# Tuning a nanobody against an ABM domain-containing protein

The surface this nanobody covers on its target, an ABM domain-containing protein, combines a strand carrying two arginines with neighbouring helices that mix polar and hydrophobic side chains.

Target: MPYTNSAASNLNHGFAVAINIVAKEGKGDAMAEILRGLIEPTMSEEGVKFFVPYRSPTDPLSFFVYELYVDEAGWEAHNNAPHFLDVVDELVSLAAHRQRIPFVPFA

Starting nanobody: QVQLQESGGGLVQPGGSLRLSCAASGFTSKYDYFSWVRQAPGEGREWVSGIDSSGRLKDYADSVKGRFTIARDNVKNTLYLLMDSLKSDDTAVYYCAKSSIEFSGLVDIPGISWGQGTQVTVSS

Predicted complex (target, then binder):
């Protein structure tokens, strides 16, 4: 008998991107609003499985975003999407530090 | 292996301009992120600017925003930093840097490939 549900398998496969952001002093809420506004349009993209921003409970300037795409082409499409391009310059201007790191499953 | 060669540094008066170039080999990764990082005498390295593989996402330290412009030419495999309205506190060795991780504001990232640097001196 197969033990894996299709929903769980879907979430465990693809092209993942981890994003760490520390907003500039006084800019935490502005960063949160940008990230919140990206959720619905990003989840509507054909190549996106998952897009979830998190805010640290111990540092309100610190954010983590988990993104899961069908494949690398899904991530490329997201990086060229109008809703992302409309806000990306503001997002980077509000950040004191950020990293964006791609990952693939290894097991 | 990536090899990075900076050029275009020199002595310039305050208010002047310089264009730095960095010739890069190994532009094969779709994730290659390029940066300019500077180090003033007696100080740590400071991230100045970064640009993604497409050349569309450009980012700048607050200290240089509005005065410096980063660009890349994927045909010539060259990274540029156009520096306008130079001030004495822009004096530093400027390094070209490449990584497979997109980053800003940090210089302690593992896996950065560094050029040898080019000196920029802003003095009257």
């Amino acid at each position: 008998m197969p033990y894996t549900n299709s929903a769980a398998s879907n979430l465990n496969h693809g092209f993942a991107v981890a994003i760490n952001i520390v907003a500039k002093e006084g800019k935490g809420d502005a960063m949160a609003e940008i990230l919140r506004g990206l959720i619905e349009p990003t989840m509507s993209e054909e190549g996106v499985k998952f897009f979830v921003p998190y805010r640290s409970p111990t540092d309100p300037l610190s954010f983590f975003v988990y993104e899961l795409y069908v494949d690398e082409a899904g991530w490329e499409a997201h990086n060229n999407a109008p809703h992302f391009l409309d806000v990306v310059d503001e997002l980077v201007s509000l950040a004191a530090h950020r990293q964006r790191i791609p990952f693939v499953p290894f097991a | 292996q990536v090899q990075l060669q900076e050029s275009g540094g020199g002595l310039v008066q305050p208010g002047g301009s310089l264009r730095l170039s960095c010739a890069a080999s190994g532009f094969t990764s779709k994730y290659d992120y390029f940066s300019w990082v500077r180090q003033a005498p007696g100080e740590g390295r400071e991230w100045v600017s970064g640009i993604d593989s497409s050349g569309r996402l450009k980012d700048y330290a607050d200290s240089v925003k509005g005065r410096f412009t980063i660009a890349r030419d994927n045909v010539k495999n060259t990274l540029y930093l156009l520096m306008d309205s130079l001030k004495s506190d822009d004096t530093a060795v400027y390094y070209c840097a490449k990584s497979s991780i997109e980053f800003s504001g940090l210089v302690d990232i593992p896996g950065i490939s560094w050029g040898q640097g080019t000196q920029v001196t802003v003095s009257s």

All structures and outcomes here come from comparing computed models, and none is measured. Numbering runs sequentially along each chain rather than following an antibody scheme.

Initially, the binder's CDR3 lies along target His97 to Ile101, CDR1 sits by target Glu72 and Trp75, and CDR2 reaches target Asn80 and Val92. Each variant is built on the best design so far, the incumbent.

## 1. Tyr31 to Gln, Ser104 to Glu

For the variant with Tyr31 to Gln and Ser104 to Glu, predicted binding strength shrinks sharply. In CDR1, Tyr31 rests against target Phe15, Glu72, Trp75 and Pro102, while Ser104 in CDR3 pairs backbones with target Arg98. The variant has no reliable pose, and neither swap can be singled out.

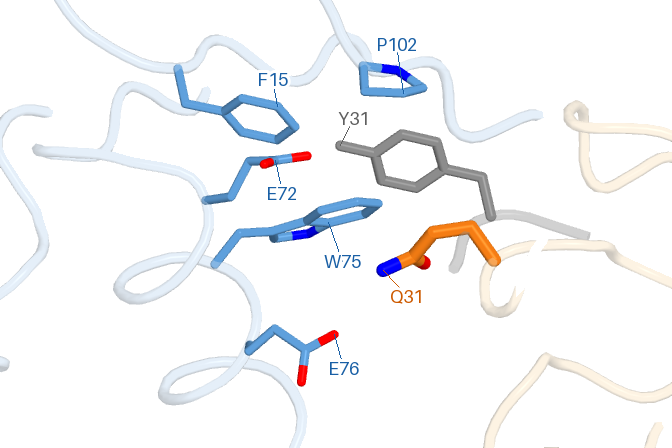
Tyr31 to Gln, overlaid on the earlier pose near target Phe15, Glu72 and Trp75, with the old side chain gray, the new orange and target residues blue. Here and below, any dashes link polar atoms that lie close in one sampled model; the text follows the consensus of the predictions, so the two can differ.

## 2. Glu102 to Tyr

What Glu102 to Tyr does, basically, is greatly reduce predicted binding. This CDR3 glutamate forms salt bridges with target Arg98 and Arg100. A neutral ring cannot replace that charge pairing, which probably explains why no convincing pose emerges.

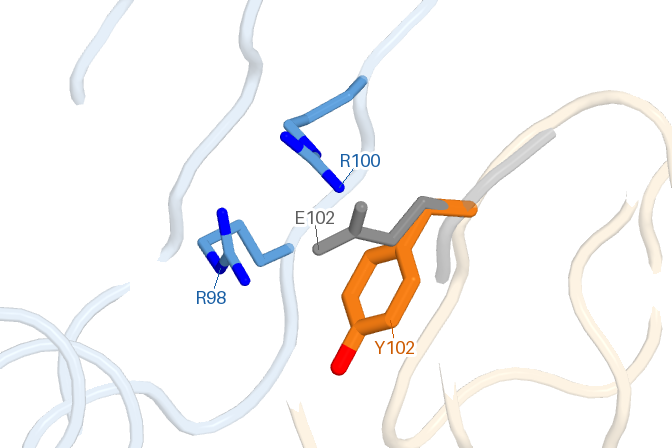
Glu102 to Tyr beside target Arg98 and Arg100.

## 3. Tyr31 to Met, Ile101 to Trp

Against the target, Tyr31 to Met with Ile101 to Trp makes for an essentially unchanged binder in the prediction. Met31 keeps the tyrosine's packing partners without its hydrogen bond to target Glu72, and Trp101 in CDR3 still meets the target's own Ile101. Both sites seem to tolerate other hydrophobic residues, but the incumbent stays.

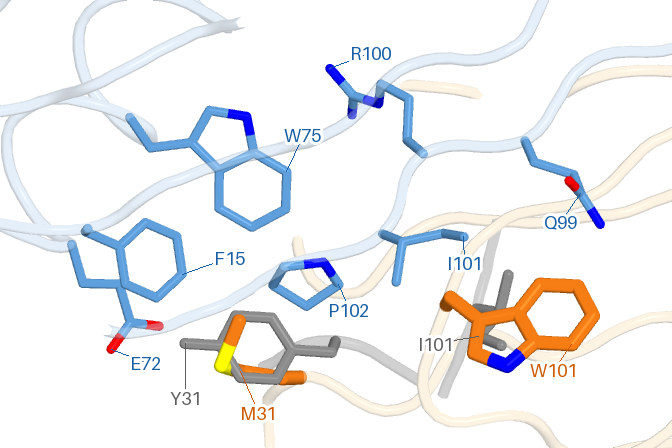
Tyr31 to Met and Ile101 to Trp, with target Phe15, Glu72, Trp75 and Ile101.

## 4. Ile101 to Thr

For the Ile101 to Thr variant, modelled binding strength shrinks. Threonine is smaller and more polar, so it presumably covers target Ile101 less well, though the new pose is too uncertain to check.

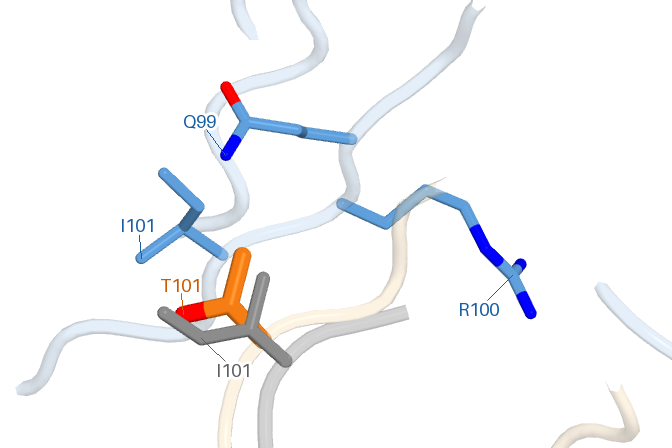
Binder Ile101 to Thr near target Gln99, Arg100 and Ile101.

## 5. Arg56 to Asp

What Arg56 to Asp does is cut expected binding severely. The CDR2 arginine hydrogen-bonds to target Asn80. Aspartate shortens the reach and reverses the charge; either could matter, and there is no dependable pose to decide between them.

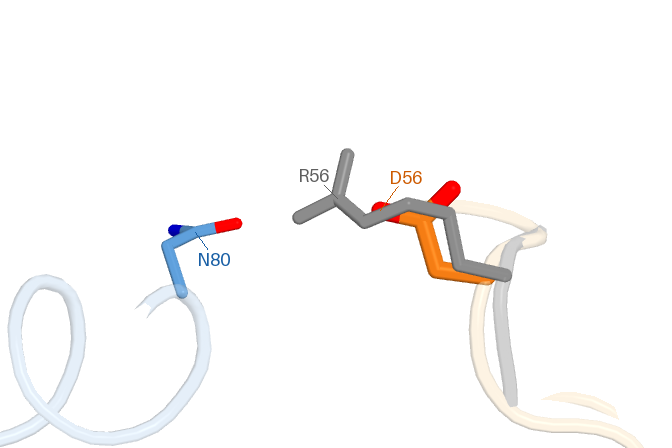
Arg56 to Asp, overlaid on the earlier pose beside target Asn80.

## 6. Glu102 to Asp, Ile109 to Pro

Glu102 to Asp with Ile109 to Pro makes for a worse predicted binder. The acid facing the target arginines gets shorter, and proline may constrain CDR3 where Ile109 grazes target Gln99. With two swaps and no trustworthy pose, the cause stays open.

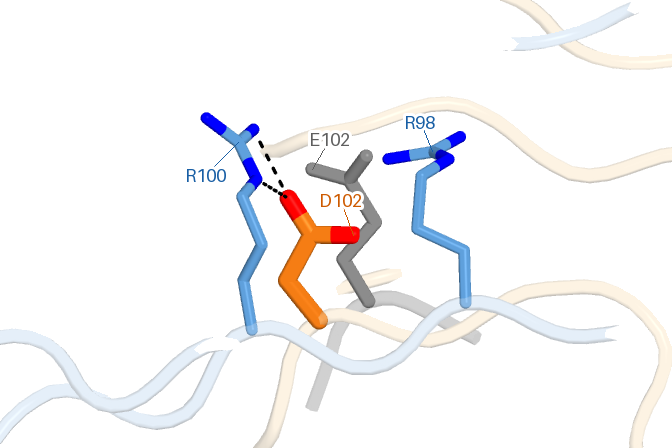
Glu102 to Asp beside target Arg98 and Arg100.

## 7. Lys30 to Arg, Leu106 to Pro

With Lys30 to Arg and Leu106 to Pro, computed binding strength grows. Arg30 in CDR1 preserves the salt bridge to target Glu72. Pro106 in CDR3 keeps target His97 but gives up Gln99, while binder Ser104 gains hydrogen bonds to target His97 and Arg98. Proline may steady the loop along the strand, but the credit belongs to the pair. Both swaps carry forward.

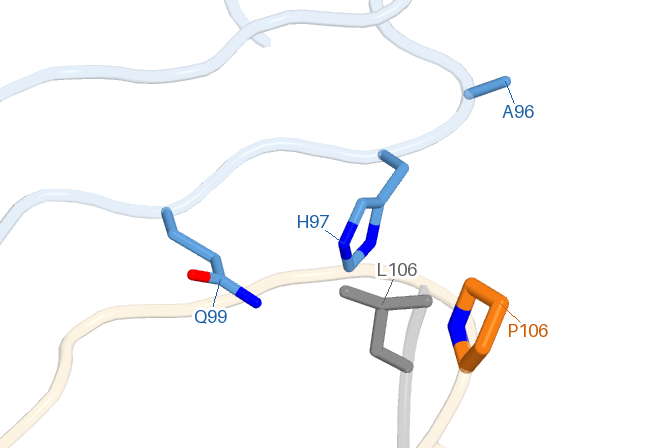
Leu106 to Pro near target Ala96, His97 and Gln99.

## 8. Tyr31 to Phe, Pro106 to Leu

Basically, Tyr31 to Phe with Pro106 to Leu reduces predicted binding. Phe31 keeps the ring packing but lacks the hydroxyl to bond with target Glu72. Leu106 regains target Gln99, while a salt bridge between binder Asp52 and target Arg100 disappears. Undoing the proline could matter as much as changing the ring.

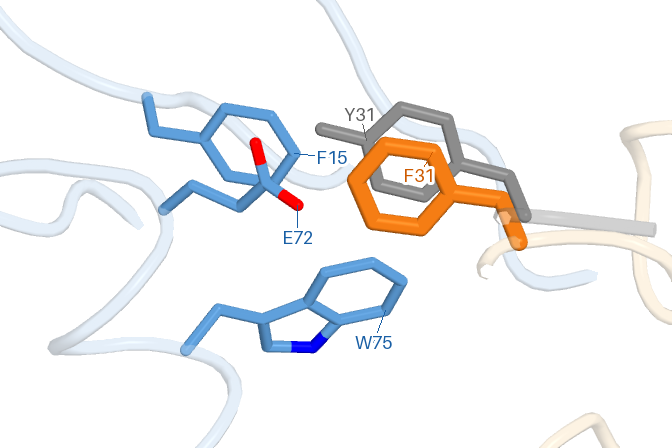
Tyr31 to Phe among target Phe15, Glu72 and Trp75.

## 9. Ile109 to Thr

Against the target, Ile109 to Thr makes for a much worse modelled binder. In the incumbent, this CDR3 isoleucine leans on target Gln99. The variant cannot be placed with confidence, perhaps because the loop needs hydrophobic bulk here to hold its shape.

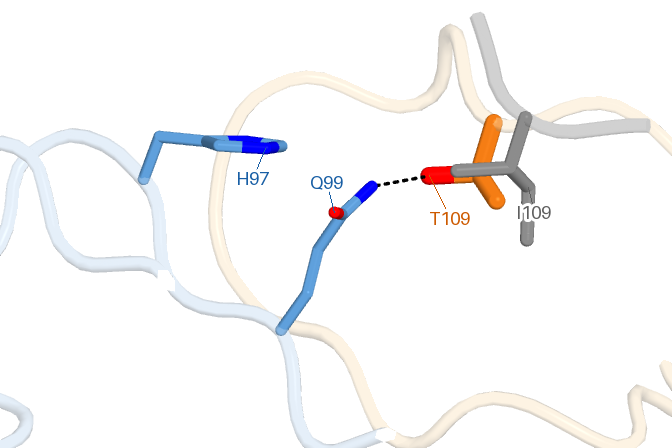
Ile109 to Thr near target His97 and Gln99.

## 10. Tyr33 to Arg, Ile101 to Thr

For Tyr33 to Arg plus Ile101 to Thr, expected binding strength drops steeply. Tyr33 in CDR1 only brushes target Arg98, and binder Ile101 lies against target Gln99 and Ile101. The threonine has already been unfavorable alone, and a positive charge near Arg98 may add repulsion, but no reliable pose confirms this.

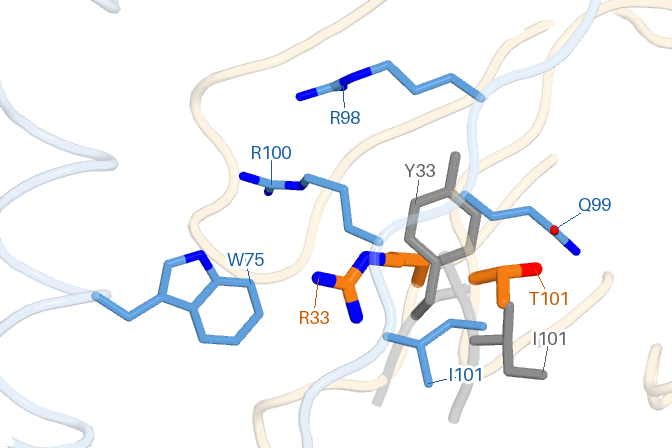
Tyr33 to Arg and Ile101 to Thr, with target Trp75 and Arg98 through Ile101.

## 11. Asp59 to Met

What Asp59 to Met does is boost predicted binding. This CDR2 position trades a salt bridge with target Arg98 for broader hydrophobic contact, touching target Val88 as well as Val92. Binder Trp47, Arg56 and Leu57 also settle against target Val92, Asn80 and Phe84, respectively. Better coverage of the helical surface apparently outweighs several lost polar contacts. Met59 joins the incumbent.

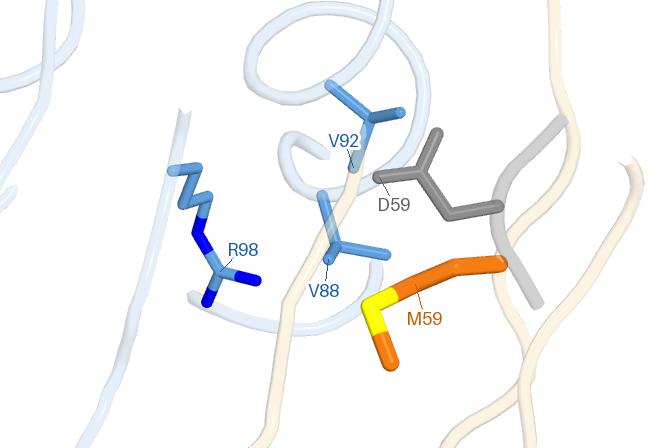
Asp59 to Met beside target Val88, Val92 and Arg98.

## 12. Ser104 to Asn, Gly105 to Phe

Ser104 to Asn with Gly105 to Phe makes for a far worse computed binder. Asn104 adds packing against target Val92 and Arg98. Where the glycine hardly meets target Ala96, Phe105 reaches Lys24 and Ala95 through His97. However, binder Pro106 and Ile109 lose their packing on the strand, suggesting that the added bulk displaces the loop.

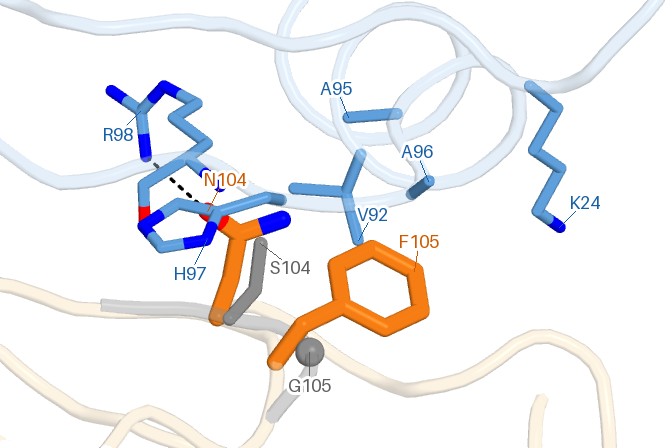
Ser104 to Asn and Gly105 to Phe, with target Lys24, Val92 and Ala95 through Arg98.

## 13. Tyr31 to Leu

For the Tyr31 to Leu variant, predicted binding strength grows. Leucine forfeits the hydrogen bond to target Glu72 but still touches that residue and Phe15, and it picks up Trp75, which the incumbent's tyrosine no longer engages. Binder Leu57 also gains target Asn79. Nonpolar fit seems to count for more than the hydroxyl, and Leu31 is kept.

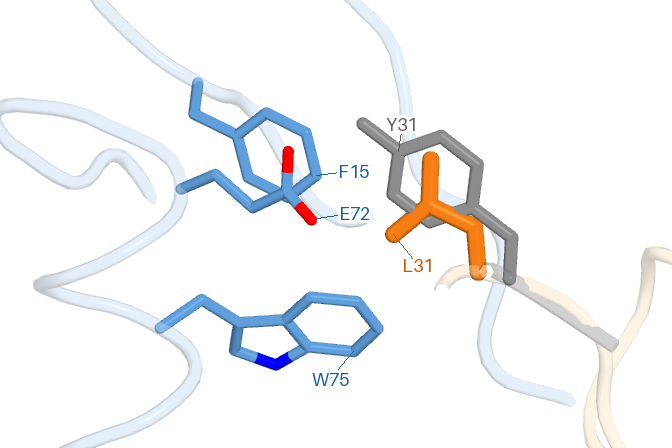
Tyr31 to Leu among target Phe15, Glu72 and Trp75.

## 14. Arg30 to Gly, Leu57 to Phe

What Arg30 to Gly and Leu57 to Phe do together is greatly reduce modelled binding. Glycine abandons the salt bridge to target Glu72. In CDR2, Phe57 keeps target Phe84 and Val88 but exchanges Asn79 for Arg100, and binder Met59 comes off Val88. Lost charge pairing and crowding are both plausible causes.

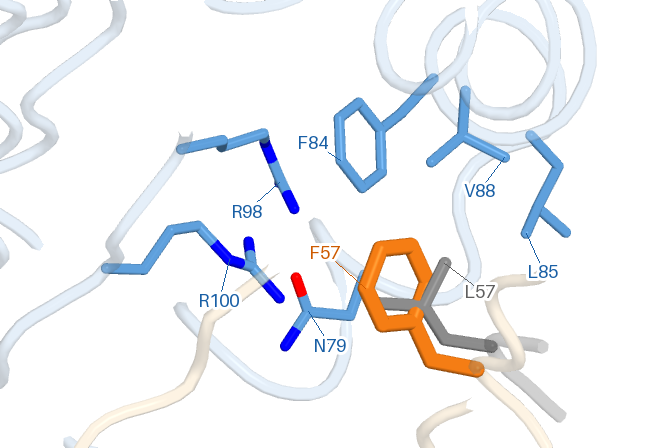
Leu57 to Phe near target Asn79, Phe84, Val88 and Arg100.

## 15. Ile109 to Ser

Against the target, Ile109 to Ser makes for a worse predicted binder. Serine lets go of target Gln99 and finds no lasting partner. New contacts from binder Lys65 and Pro106 to target Asp89 and His97 do not compensate. As with threonine, a small polar residue may support the loop poorly.

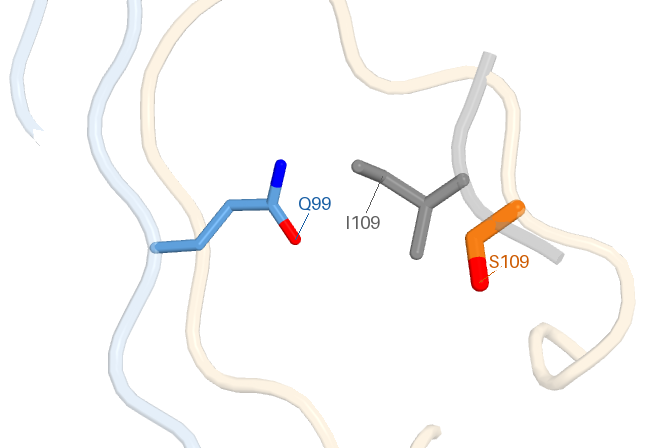
Ile109 to Ser beside target Gln99.

## 16. Glu102 to Asp, Ser104 to Thr

With Glu102 to Asp and Ser104 to Thr, computed binding strength persists at about the same level. Asp102 still bridges both target arginines, and Thr104, with its extra methyl, reaches target Val92. Binder Tyr33 gains hydrogen bonds to target Asn79 and Arg100, while binder Ile109 leaves target Gln99. Neither swap is kept.

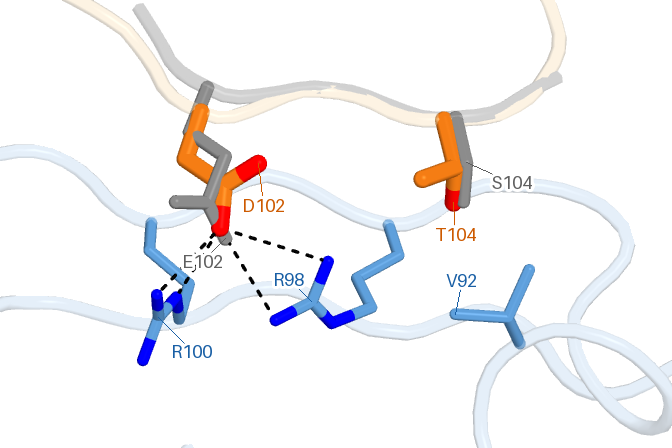
Glu102 to Asp and Ser104 to Thr, with target Val92, Arg98 and Arg100.

## 17. Asp52 to Arg, Pro106 to Ser

Basically, Asp52 to Arg with Pro106 to Ser boosts expected binding. Asp52 in CDR2 only skims target Asn79, whereas Arg52 lies against target Trp75, despite sitting near the like charge of target Arg100. Ser106 retains target His97 and adds a backbone hydrogen bond with Ala96, possibly because serine has the amide hydrogen that proline lacks. Both swaps carry forward, their separate contributions unknown.

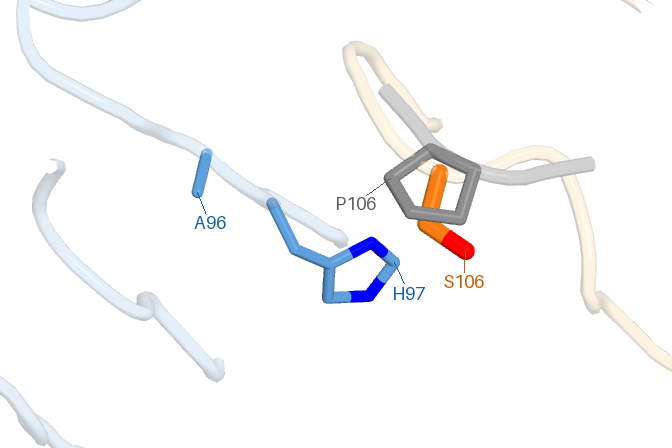
Pro106 to Ser beside target Ala96 and His97.

## 18. Glu102 to Asp

On its own, Glu102 to Asp makes for a worse modelled binder. Aspartate holds target Arg100 but loses the salt bridge to Arg98, and packing on target Trp75, Val88 and Val92 thins. Being one methylene shorter, it apparently spans both arginines only in some settings, such as variant 16.

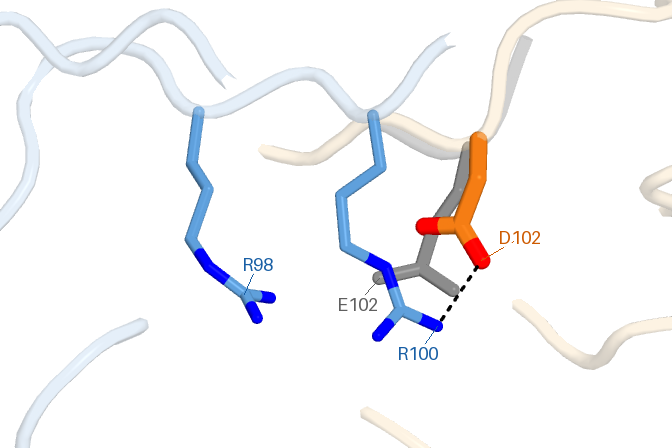
Glu102 to Asp with target Arg98 and Arg100.

## 19. Glu102 to Asp, Phe103 to Thr

For Glu102 to Asp plus Phe103 to Thr, predicted binding strength shrinks drastically. Asp102 again misses target Arg98, although Thr103 hydrogen-bonds to that residue's backbone. Phe103 makes only glancing contact with target Arg98 and Gln99, so the contacts do not explain the larger drop.

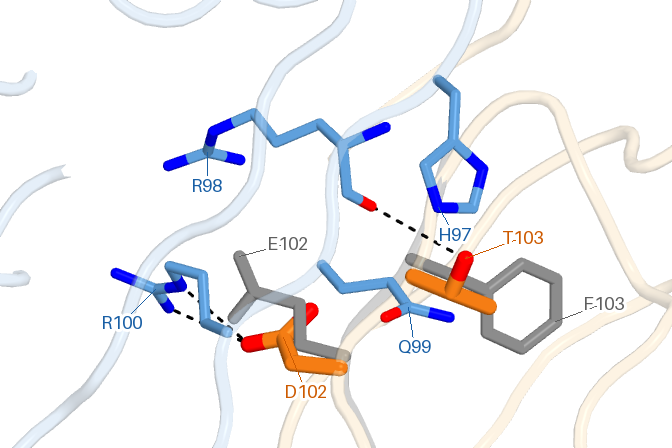
Glu102 to Asp and Phe103 to Thr along target His97 through Arg100.

## What this target wants

The best design overall is variant 17, predicted to bind far better than the start. It carries Arg30, Leu31, Arg52, Met59 and Ser106.

Final nanobody: QVQLQESGGGLVQPGGSLRLSCAASGFTSRLDYFSWVRQAPGEGREWVSGIRSSGRLKMYADSVKGRFTIARDNVKNTLYLLMDSLKSDDTAVYYCAKSSIEFSGSVDIPGISWGQGTQVTVSS

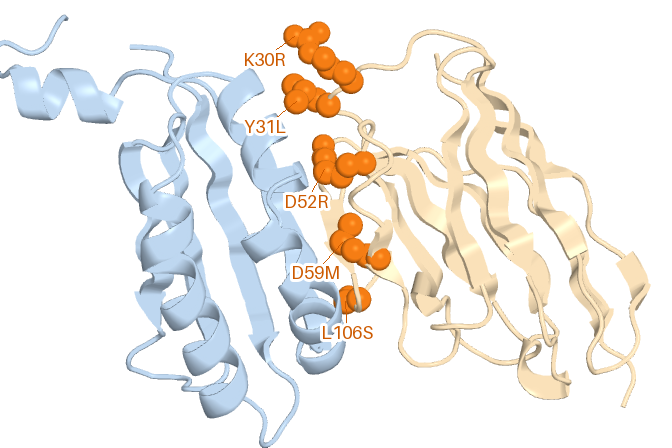
The whole final complex, with the target pale blue, the binder pale orange and side chains that differ from the start as orange spheres.

Along the strand, the predictions favor a CDR3 that pairs its backbone with the target through positions 102, 104 and 106. They prefer glutamate at 102, long enough for both target Arg98 and Arg100, with hydrophobic residues at binder positions 101 and 109.

On the helices, they favor aliphatic side chains: Leu31 against target Trp75, and Leu57 and Met59 over target Phe84, Val88 and Val92. The better models also keep a positive residue at 30 for target Glu72, and Arg56 beside target Asn80. Arg52 and Ser106 are supported only as a pair.

The predictions argue against small polar residues at binder positions 101 and 109, tyrosine at 102 and aspartate at 56. Paired swaps also suggest caution about adding bulk at 57 or 105, or removing Phe103.